# Side-chain swaps in a nanobody against an Apiospora WSC domain-containing protein

The binder covers a patch of helix and neighbouring loops on a WSC domain-containing protein from Apiospora. This surface mixes aromatic rings and glycines with acidic and polar side chains. The binder is a nanobody whose three binding loops, CDR1, CDR2 and CDR3, all reach the patch.

Target sequence: MKSFAAIVLLGACAVAQAETYVGCFSTAVSSHSATSQFMSYGFCESECKKQCGAVAMAISGNLCHCGKLPAQSDLVDDAKCNQPCPGFDTQNCGGDNTFSVFTI

Starting nanobody: QVQLVETGGGLVQPGGSLRLSCTASGFTFEDRSMNWVRQAPGKGLEWLSGILGRTGITLYADSVKGRFTISRDNAKNTLYLQMNSLQPDDTAVYFCAKMGERGIFGGDVDGLFIWGQGTQVTVSS

Backbone model:
């Protein structure tokens, strides 16, 4: 997180630390979603930090989910989240019916 | 340490062409999306074009689409910008920029890191 972040007093939403990878999950718990042809960790983080109350982001292909962490029972092997992100091709954006999940 | 060195700028007449180069070191070049930005006198940074590290998918700002072409040679750790049909409004210092982990492909300059001195392009009518 810390690369260019400064602690700045902002309105109602607290400034969060950078995303931290949690794992590959078969589900996502989402209260807000966004799409991008050029999905990346940066795009999804930007969208989810606009959502007060979101504590996790989940990414699959072009789809970004903002919400809460999925149940630990839905954790699957990291190898199942091996689809390159279309907007950052050395990042992984989930896989077939799987989500790369991060705390935010 | 990350180093980006831009070359190929110069003085050119309107309608002319230039090819800029950016040599990179200090990171795994083929893993990173790379971008060209410019700064005209008295103005802020303007994003011009980006190219993905492995797939080579490109994107251009409307102001340069059709006139500028971004490319990369991962074996030489080099980024290129071919600029055609140059006009006086293209006068600026041109920088290459590395996309950071939080960068957004095709966005503005947020999330880009500029490490070089840039190369001056002057289009004089």
């Amino acid at each position: 997180m810390k690369s260019f972040a400064a602690i700045v007093l902002l309105g109602a939403c607290a400034v969060a630390q950078a995303e931290t990878y949690v794992g590959c999950f078969s589900t996502a718990v989402s209260s807000h979603s966004a799409t991008s042809q050029f999905m990346s960790y940066g795009f999804c983080e930007s969208e989810c930090k606009k959502q007060c109350g979101a504590v996790a982001m989940a990414i699959s292909g072009n789809l970004c989910h903002c919400g809460k962490l999925p149940a630990q029972s839905d954790l699957v092997d990291d190898a199942k989240c091996n689809q390159p992100c279309p907007g950052f091709d050395t990042q992984n954006c989930g896989g077939d019916n799987t989500f790369s999940v991060f705390t935010i | 340490q990350v180093q980006l060195v831009e070359t190929g700028g110069g003085l050119v007449q309107p309608g002319g062409s230039l090819r800029l180069s950016c040599t990179a070191s200090g990171f795994t070049f083929e893993d990173r999306s790379m971008n060209w930005v410019r700064q005209a006198p008295g103005k802020g940074l303007e994003w011009l074009s980006g190219i993905l590290g492995r797939t080579g998918i490109t994107l251009y700002a409307d102001s340069v689409k059709g006139r500028f072409t971004i490319s990369r040679d991962n074996a030489k750790n080099t980024l290129y910008l071919q600029m055609n049909s140059l006009q006086p409004d293209d006068t600026a210092v041109y920088f290459c920029a590395k996309m950071g982990e939080r960068g957004i492909f095709g966005g503005d300059v947020d999330g880009l890191f500029i490490w070089g001195q840039g190369t001056q392009v002057t289009v004089s009518s």

Residues are numbered sequentially along each chain, not by an antibody scheme. All structures and binding effects here come from computation rather than experiment. Each mutant is made from, and compared with, the best design so far.

## 1. S33P

Binder Ser33, in CDR1, has no steady contact with the target. Would S33P be expected to disrupt binding?

Result: No, it enhances predicted binding and is carried forward. Pro33 rests against target Phe88, although binder Arg54 stops packing against target Asp89. The compact, nonpolar proline probably suits the aromatic ring and may also steady the loop.

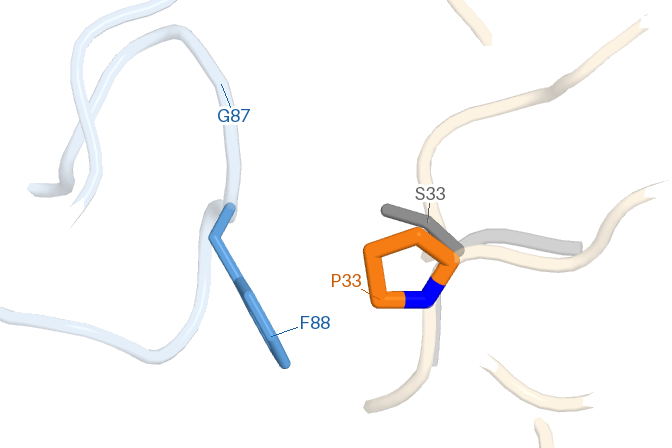
S33P near target Gly87 and Phe88, with the old side chain gray, the new one orange and target residues blue. In every panel, a dashed line is a polar contact in that particular model; the text counts only contacts that most of the models share.

## 2. I104T

In CDR3, binder Ile104 lies against Gly42 and Phe43 of the target helix. Is the I104T mutant predicted to be a stronger binder?

Result: No, it is modelled as weaker, so Ile104 stays. Thr104 keeps Phe43 but loses Gly42, while binder Gly103 gains a backbone hydrogen bond to target Ser40. Smaller, more polar threonine likely covers this nonpolar spot less well.

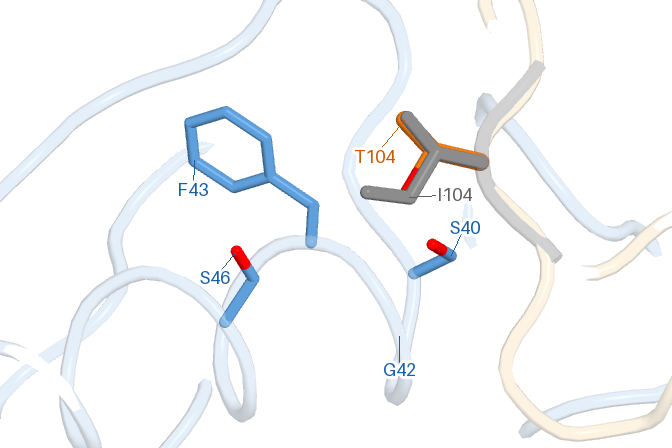
I104T beside target Ser40, Gly42, Phe43 and Ser46.

## 3. R102P

Binder Arg102, in CDR3, touches target Ala18 and Glu45 and forms salt bridges with Glu19 and Glu45. How would you characterise the predicted outcome of R102P?

Result: Severely impaired binding is predicted, and Arg102 stays. The mutant cannot be placed reliably on the target. Proline removes the charge that complements the glutamates and restricts the backbone, and either could be responsible.

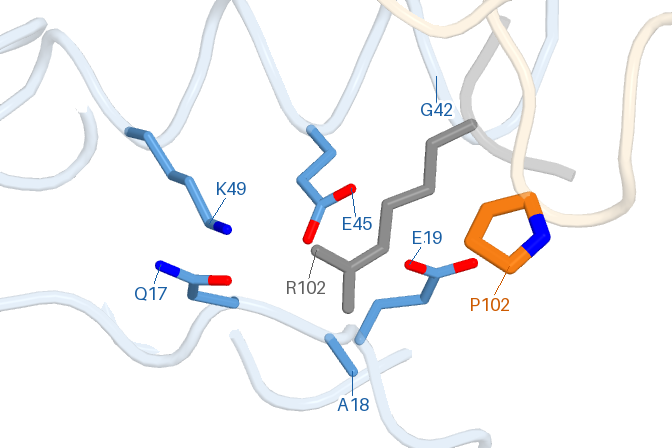
R102P laid onto the earlier design's pose, near target Ala18, Glu19, Glu45 and Lys49.

## 4. F105G

Binder Phe105, in CDR3, sits against target Phe38 and Gly87. Is F105G bad news for predicted binding?

Result: Yes, predicted binding suffers greatly, and the swap is dropped. No dependable bound arrangement emerges. Glycine leaves nothing in place of the ring, which probably serves as a nonpolar bridge between these target loops.

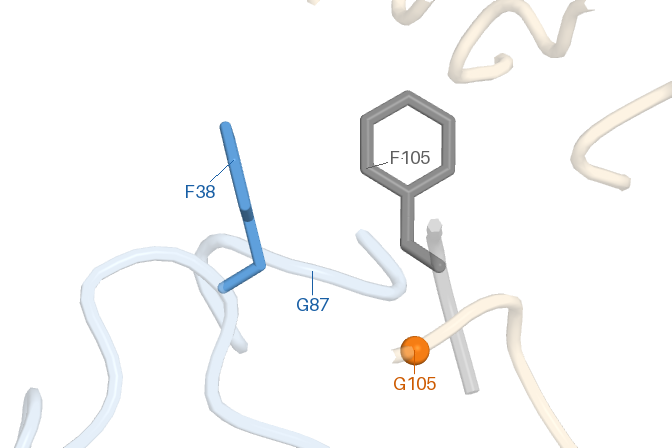
F105G laid onto the earlier design's pose, with target Phe38 and Gly87.

## 5. F113D

Binder Phe113, late in CDR3, makes no lasting target contact. Weaker or stronger: the modelled binder with F113D?

Result: Stronger in the prediction, so F113D joins S33P. Asp113 has no steady target contact either. Elsewhere, binder Arg54 again packs against target Asp89, and binder Gly103 gains a backbone hydrogen bond to target Ser40. The benefit seems indirect, perhaps through the way CDR3 settles.

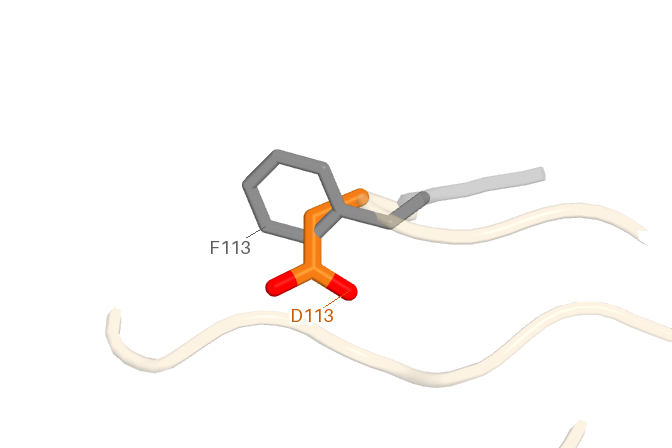
F113D, with no target residue close enough to be drawn.

## 6. R54N

In CDR2, binder Arg54 lies along target Asp89 and Thr90, with a backbone hydrogen bond to Asp89. Would R54N be expected to disrupt binding?

Result: No, predicted binding looks undisturbed, but with no gain Arg54 stays. Asn54 keeps the backbone bond and loses the packing, and the bond from binder Gly103 to target Ser40 goes too. The backbone may matter more here than the side chain.

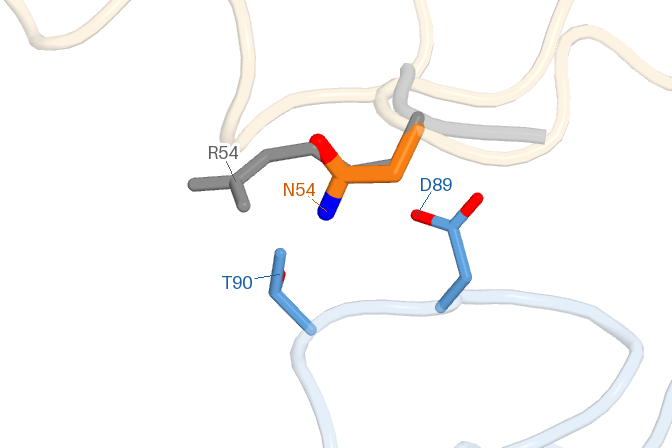
R54N beside target Asp89 and Thr90.

## 7. I104T

With Asp113 now in the binder, its Ile104 still covers target Gly42 and Phe43. Is the I104T mutant a stronger predicted binder in this setting?

Result: No, it is again computed to be weaker and is set aside. Thr104 touches only Phe43. The repeat supports the idea that covering Gly42 is useful.

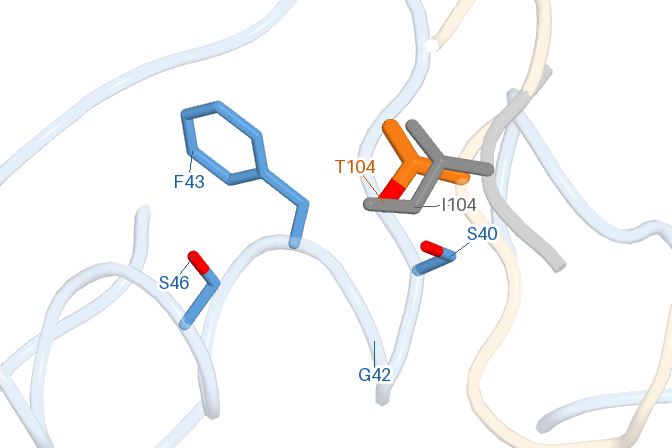
I104T with target Ser40, Gly42, Phe43 and Ser46.

## 8. I104Y

This swap puts an aromatic ring where binder Ile104 meets target Gly42 and Phe43. What is the predicted binding outcome of I104Y?

Result: Greatly impaired binding in the model, so Ile104 remains. Tyr104 still touches Gly42 and Phe43, but binder Gly103 loses its bond to target Ser40. The contacts alone do not explain so large a drop. The bulky ring may fit the helix poorly.

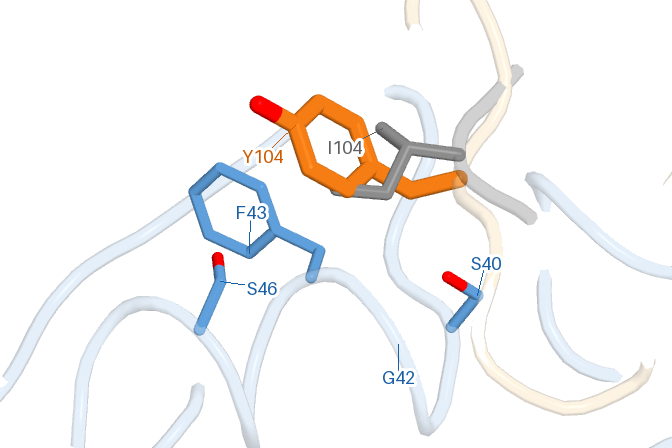
I104Y with target Ser40, Gly42, Phe43 and Ser46.

## 9. P33A

Binder Pro33 rests on target Phe88. Does P33A spell trouble for predicted binding?

Result: Yes, predicted binding suffers, and Pro33 is kept. Ala33 has no steady target contact. Target Thr90 loses its backbone bond with binder Asp31 and its packing with binder Arg54, and binder Gly103 lets go of target Ser40. Alanine is probably too small to reach the ring and less able to brace the loop.

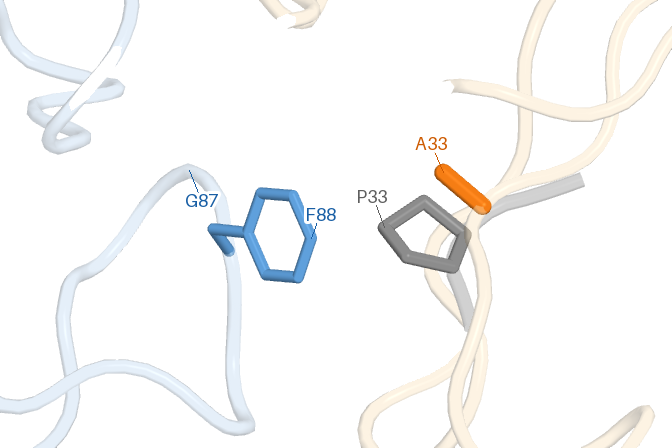
P33A near target Gly87 and Phe88.

## 10. D31R

Binder Asp31, in CDR1, touches target Thr90 and makes a backbone hydrogen bond to it. Weaker or stronger: the modelled binder with D31R?

Result: Weaker by prediction, so Asp31 stays. Arg31 touches Thr90 without the hydrogen bond. Binder Arg54 and Thr55 lose their packing against target Thr90 and Asp89 respectively, and binder Gly103 loses its bond to target Ser40. A longer side chain of opposite charge may unsettle the neighbouring loops.

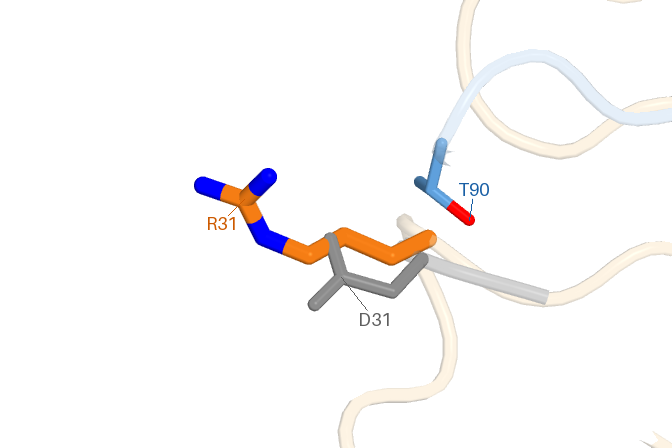
D31R beside target Thr90.

## 11. G53R

Binder Gly53, in CDR2, only grazes target Asp89. Would G53R be expected to disrupt binding?

Result: Yes, modelled binding is disrupted, and the swap is dropped. Arg53 gains a backbone hydrogen bond to Asp89 and touches target Thr90. However, binder Asp31 and Thr55 stop packing against Thr90 and Asp89 respectively, which suggests that the long side chain crowds its neighbours.

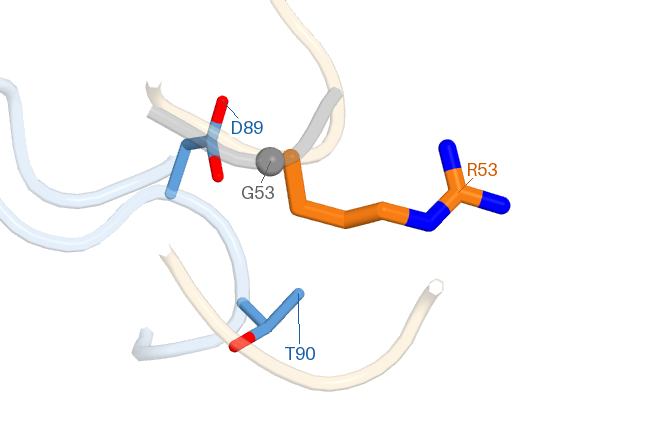
G53R beside target Asp89 and Thr90.

## 12. P33M

Here flexible methionine replaces binder Pro33, which contacts target Phe88. Is the P33M mutant predicted to be a stronger binder?

Result: No, it is predicted to be far weaker, and Pro33 stays. The model finds no trustworthy placement on the target. Being nonpolar is apparently not enough, and methionine may be too long for the space.

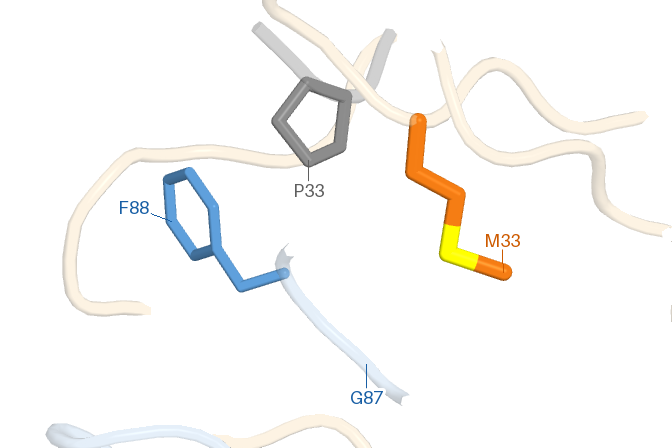
P33M near target Gly87 and Phe88.

## 13. G103P

Binder Gly103, in CDR3, makes a backbone hydrogen bond to target Ser40. How would you characterise the predicted outcome of G103P?

Result: Predicted binding is severely impaired, so Gly103 remains. No convincing complex forms in the model. Proline lacks a backbone NH and cannot adopt many of glycine's conformations, so it may distort the loop between binder Arg102 and Ile104.

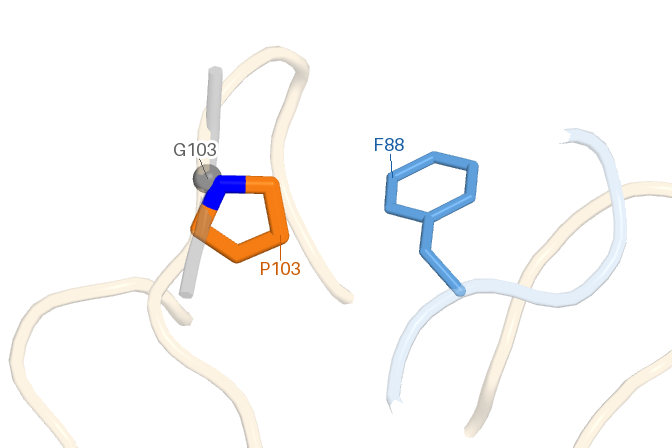
G103P with target Phe88.

## 14. G53H

Binder Gly53 lightly brushes target Asp89. Is G53H bad news for predicted binding?

Result: Yes, computed binding suffers, and the swap is not kept. His53 adds a backbone hydrogen bond to Asp89 and packs against target Thr90, so the contacts do not explain the decline. As with arginine, the extra bulk may carry a cost.

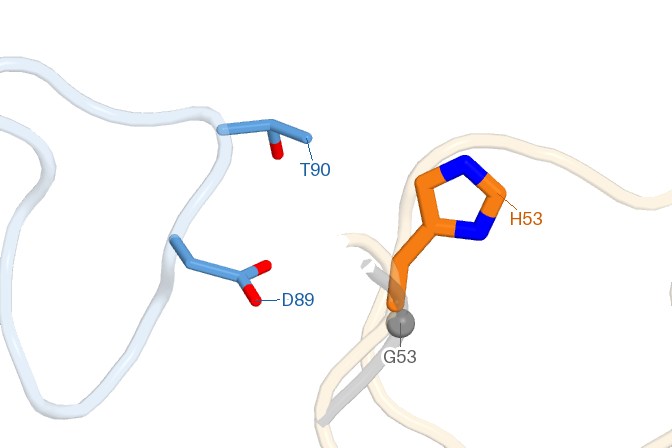
G53H beside target Asp89 and Thr90.

## 15. G100V

Binder Gly100, in CDR3, has only marginal contact with target Phe88. Weaker or stronger: the modelled binder with G100V?

Result: Weaker in the prediction, so Gly100 stays. Val100 engages Phe88 no better, and binder Gly103 loses its bond to target Ser40. Branched valine may restrict the loop while adding no useful packing.

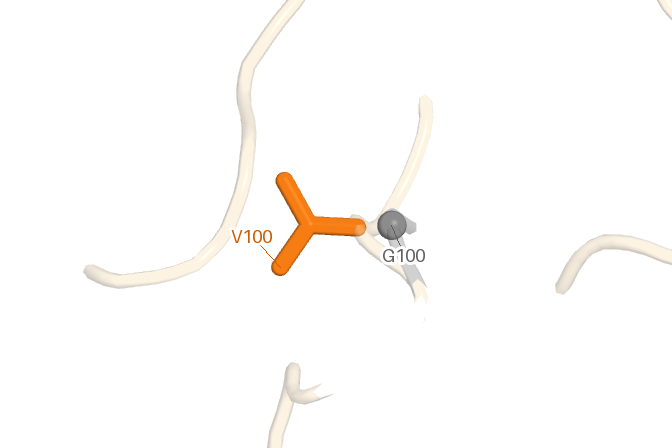
G100V, with no target residue near enough to be drawn.

## 16. R32Y

In the best design so far, binder Arg32 of CDR1 just skims target Phe88. Would R32Y be expected to disrupt binding?

Result: No, it enhances predicted binding, and R32Y/S33P/F113D goes forward. Tyr32 packs against Phe88. An aromatic ring is probably a better partner for this nonpolar side chain than a flexible, charged arginine.

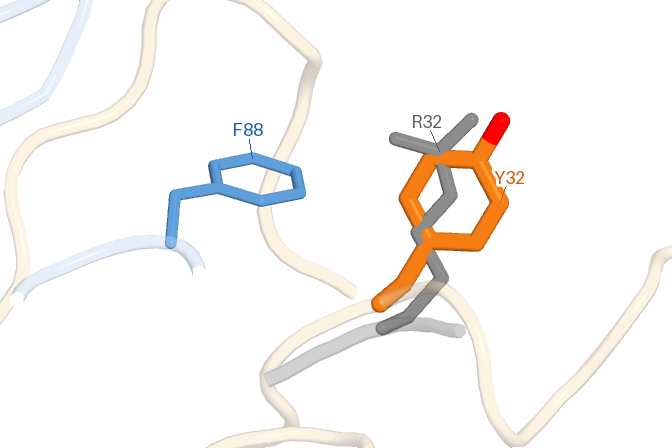
R32Y beside target Phe88.

## 17. P33A

Binder Pro33 now shares target Phe88 with binder Tyr32. Is the P33A mutant a stronger predicted binder on this background?

Result: No, it is again modelled as weaker, and Pro33 is retained. Ala33 loses Phe88, binder Leu52 stops packing against target Asp89, and binder Gly103 loses its bond to target Ser40. The tyrosine apparently cannot stand in for the proline.

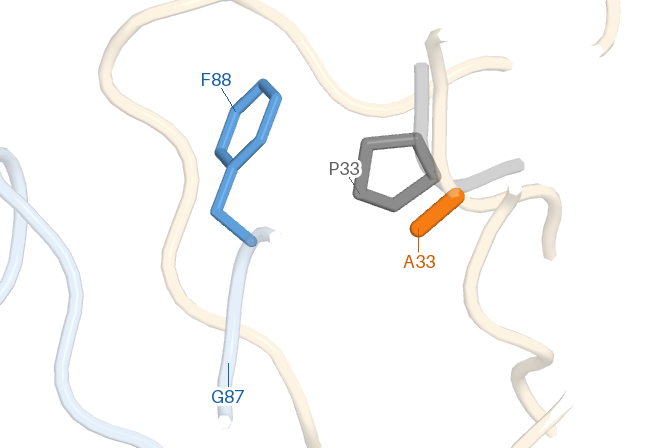
P33A with target Gly87 and Phe88.

## 18. G53P

Binder Gly53 still makes only glancing contact with target Asp89. Weaker or stronger: the modelled binder with G53P?

Result: Stronger by prediction, and the swap is kept. Pro53 packs against Asp89, although binder Asp31 stops packing against target Thr90 and binder Gly103 loses its bond to target Ser40. Proline may fill a small gap and stiffen CDR2 without the bulk of arginine or histidine.

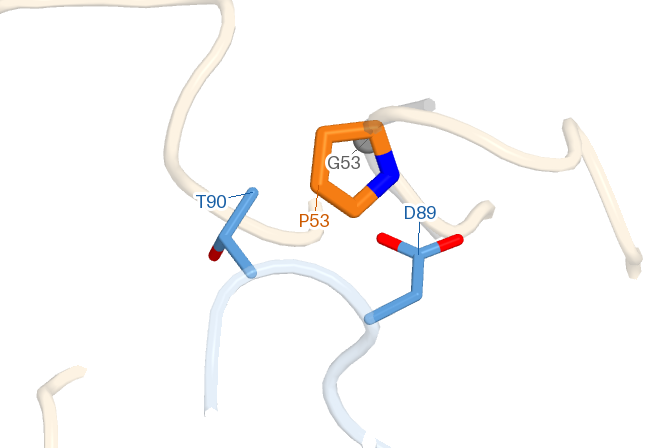
G53P beside target Asp89 and Thr90.

## What this target wants from a binder

The best design overall is R32Y/S33P/G53P/F113D, predicted to bind far better than the start.

Final nanobody: QVQLVETGGGLVQPGGSLRLSCTASGFTFEDYPMNWVRQAPGKGLEWLSGILPRTGITLYADSVKGRFTISRDNAKNTLYLQMNSLQPDDTAVYFCAKMGERGIFGGDVDGLDIWGQGTQVTVSS

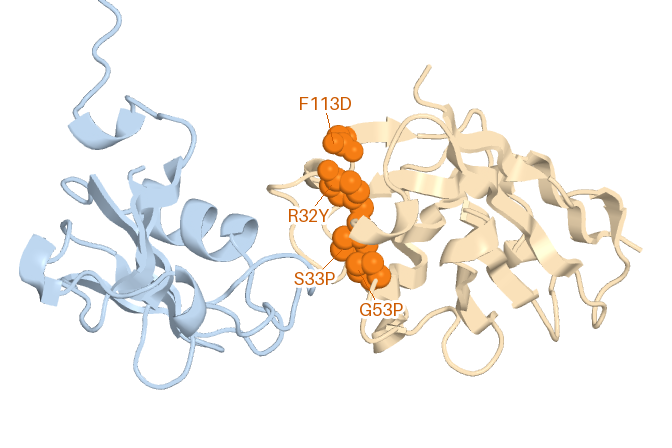
The whole final complex, with the target pale blue, the binder pale orange and the side chains of R32Y/S33P/G53P/F113D as orange spheres.

The predictions favor nonpolar packing around target Phe88, supplied by binder Tyr32, Pro33 and Met99. Next door, target Asp89 takes packing from binder Leu52, Pro53 and Arg54, and hydrogen bonds from Arg54 and Thr55. Position 54 also tolerates asparagine. Binder Asp31 and Glu101 add backbone hydrogen bonds to target Thr90 and Gln91 respectively.

In CDR3, the predictions favor a positive Arg102 facing target Glu45, a flexible Gly103, an aliphatic Ile104 over target Gly42 and Phe43, and an aromatic Phe105 against target Phe38 and Gly87. Away from the interface, they prefer aspartate to phenylalanine at binder position 113.

They weigh most heavily against proline at binder positions 102 and 103, tyrosine at 104, glycine at 105 and methionine at 33. They also disfavor arginine at 31, alanine at 33, bulky residues at 53, valine at 100 and threonine at 104. Overall they seem to reward side chains sized to the available space more than extra hydrogen bonds: the bond to target Ser40 appears in a poorer mutant and is absent from the best design.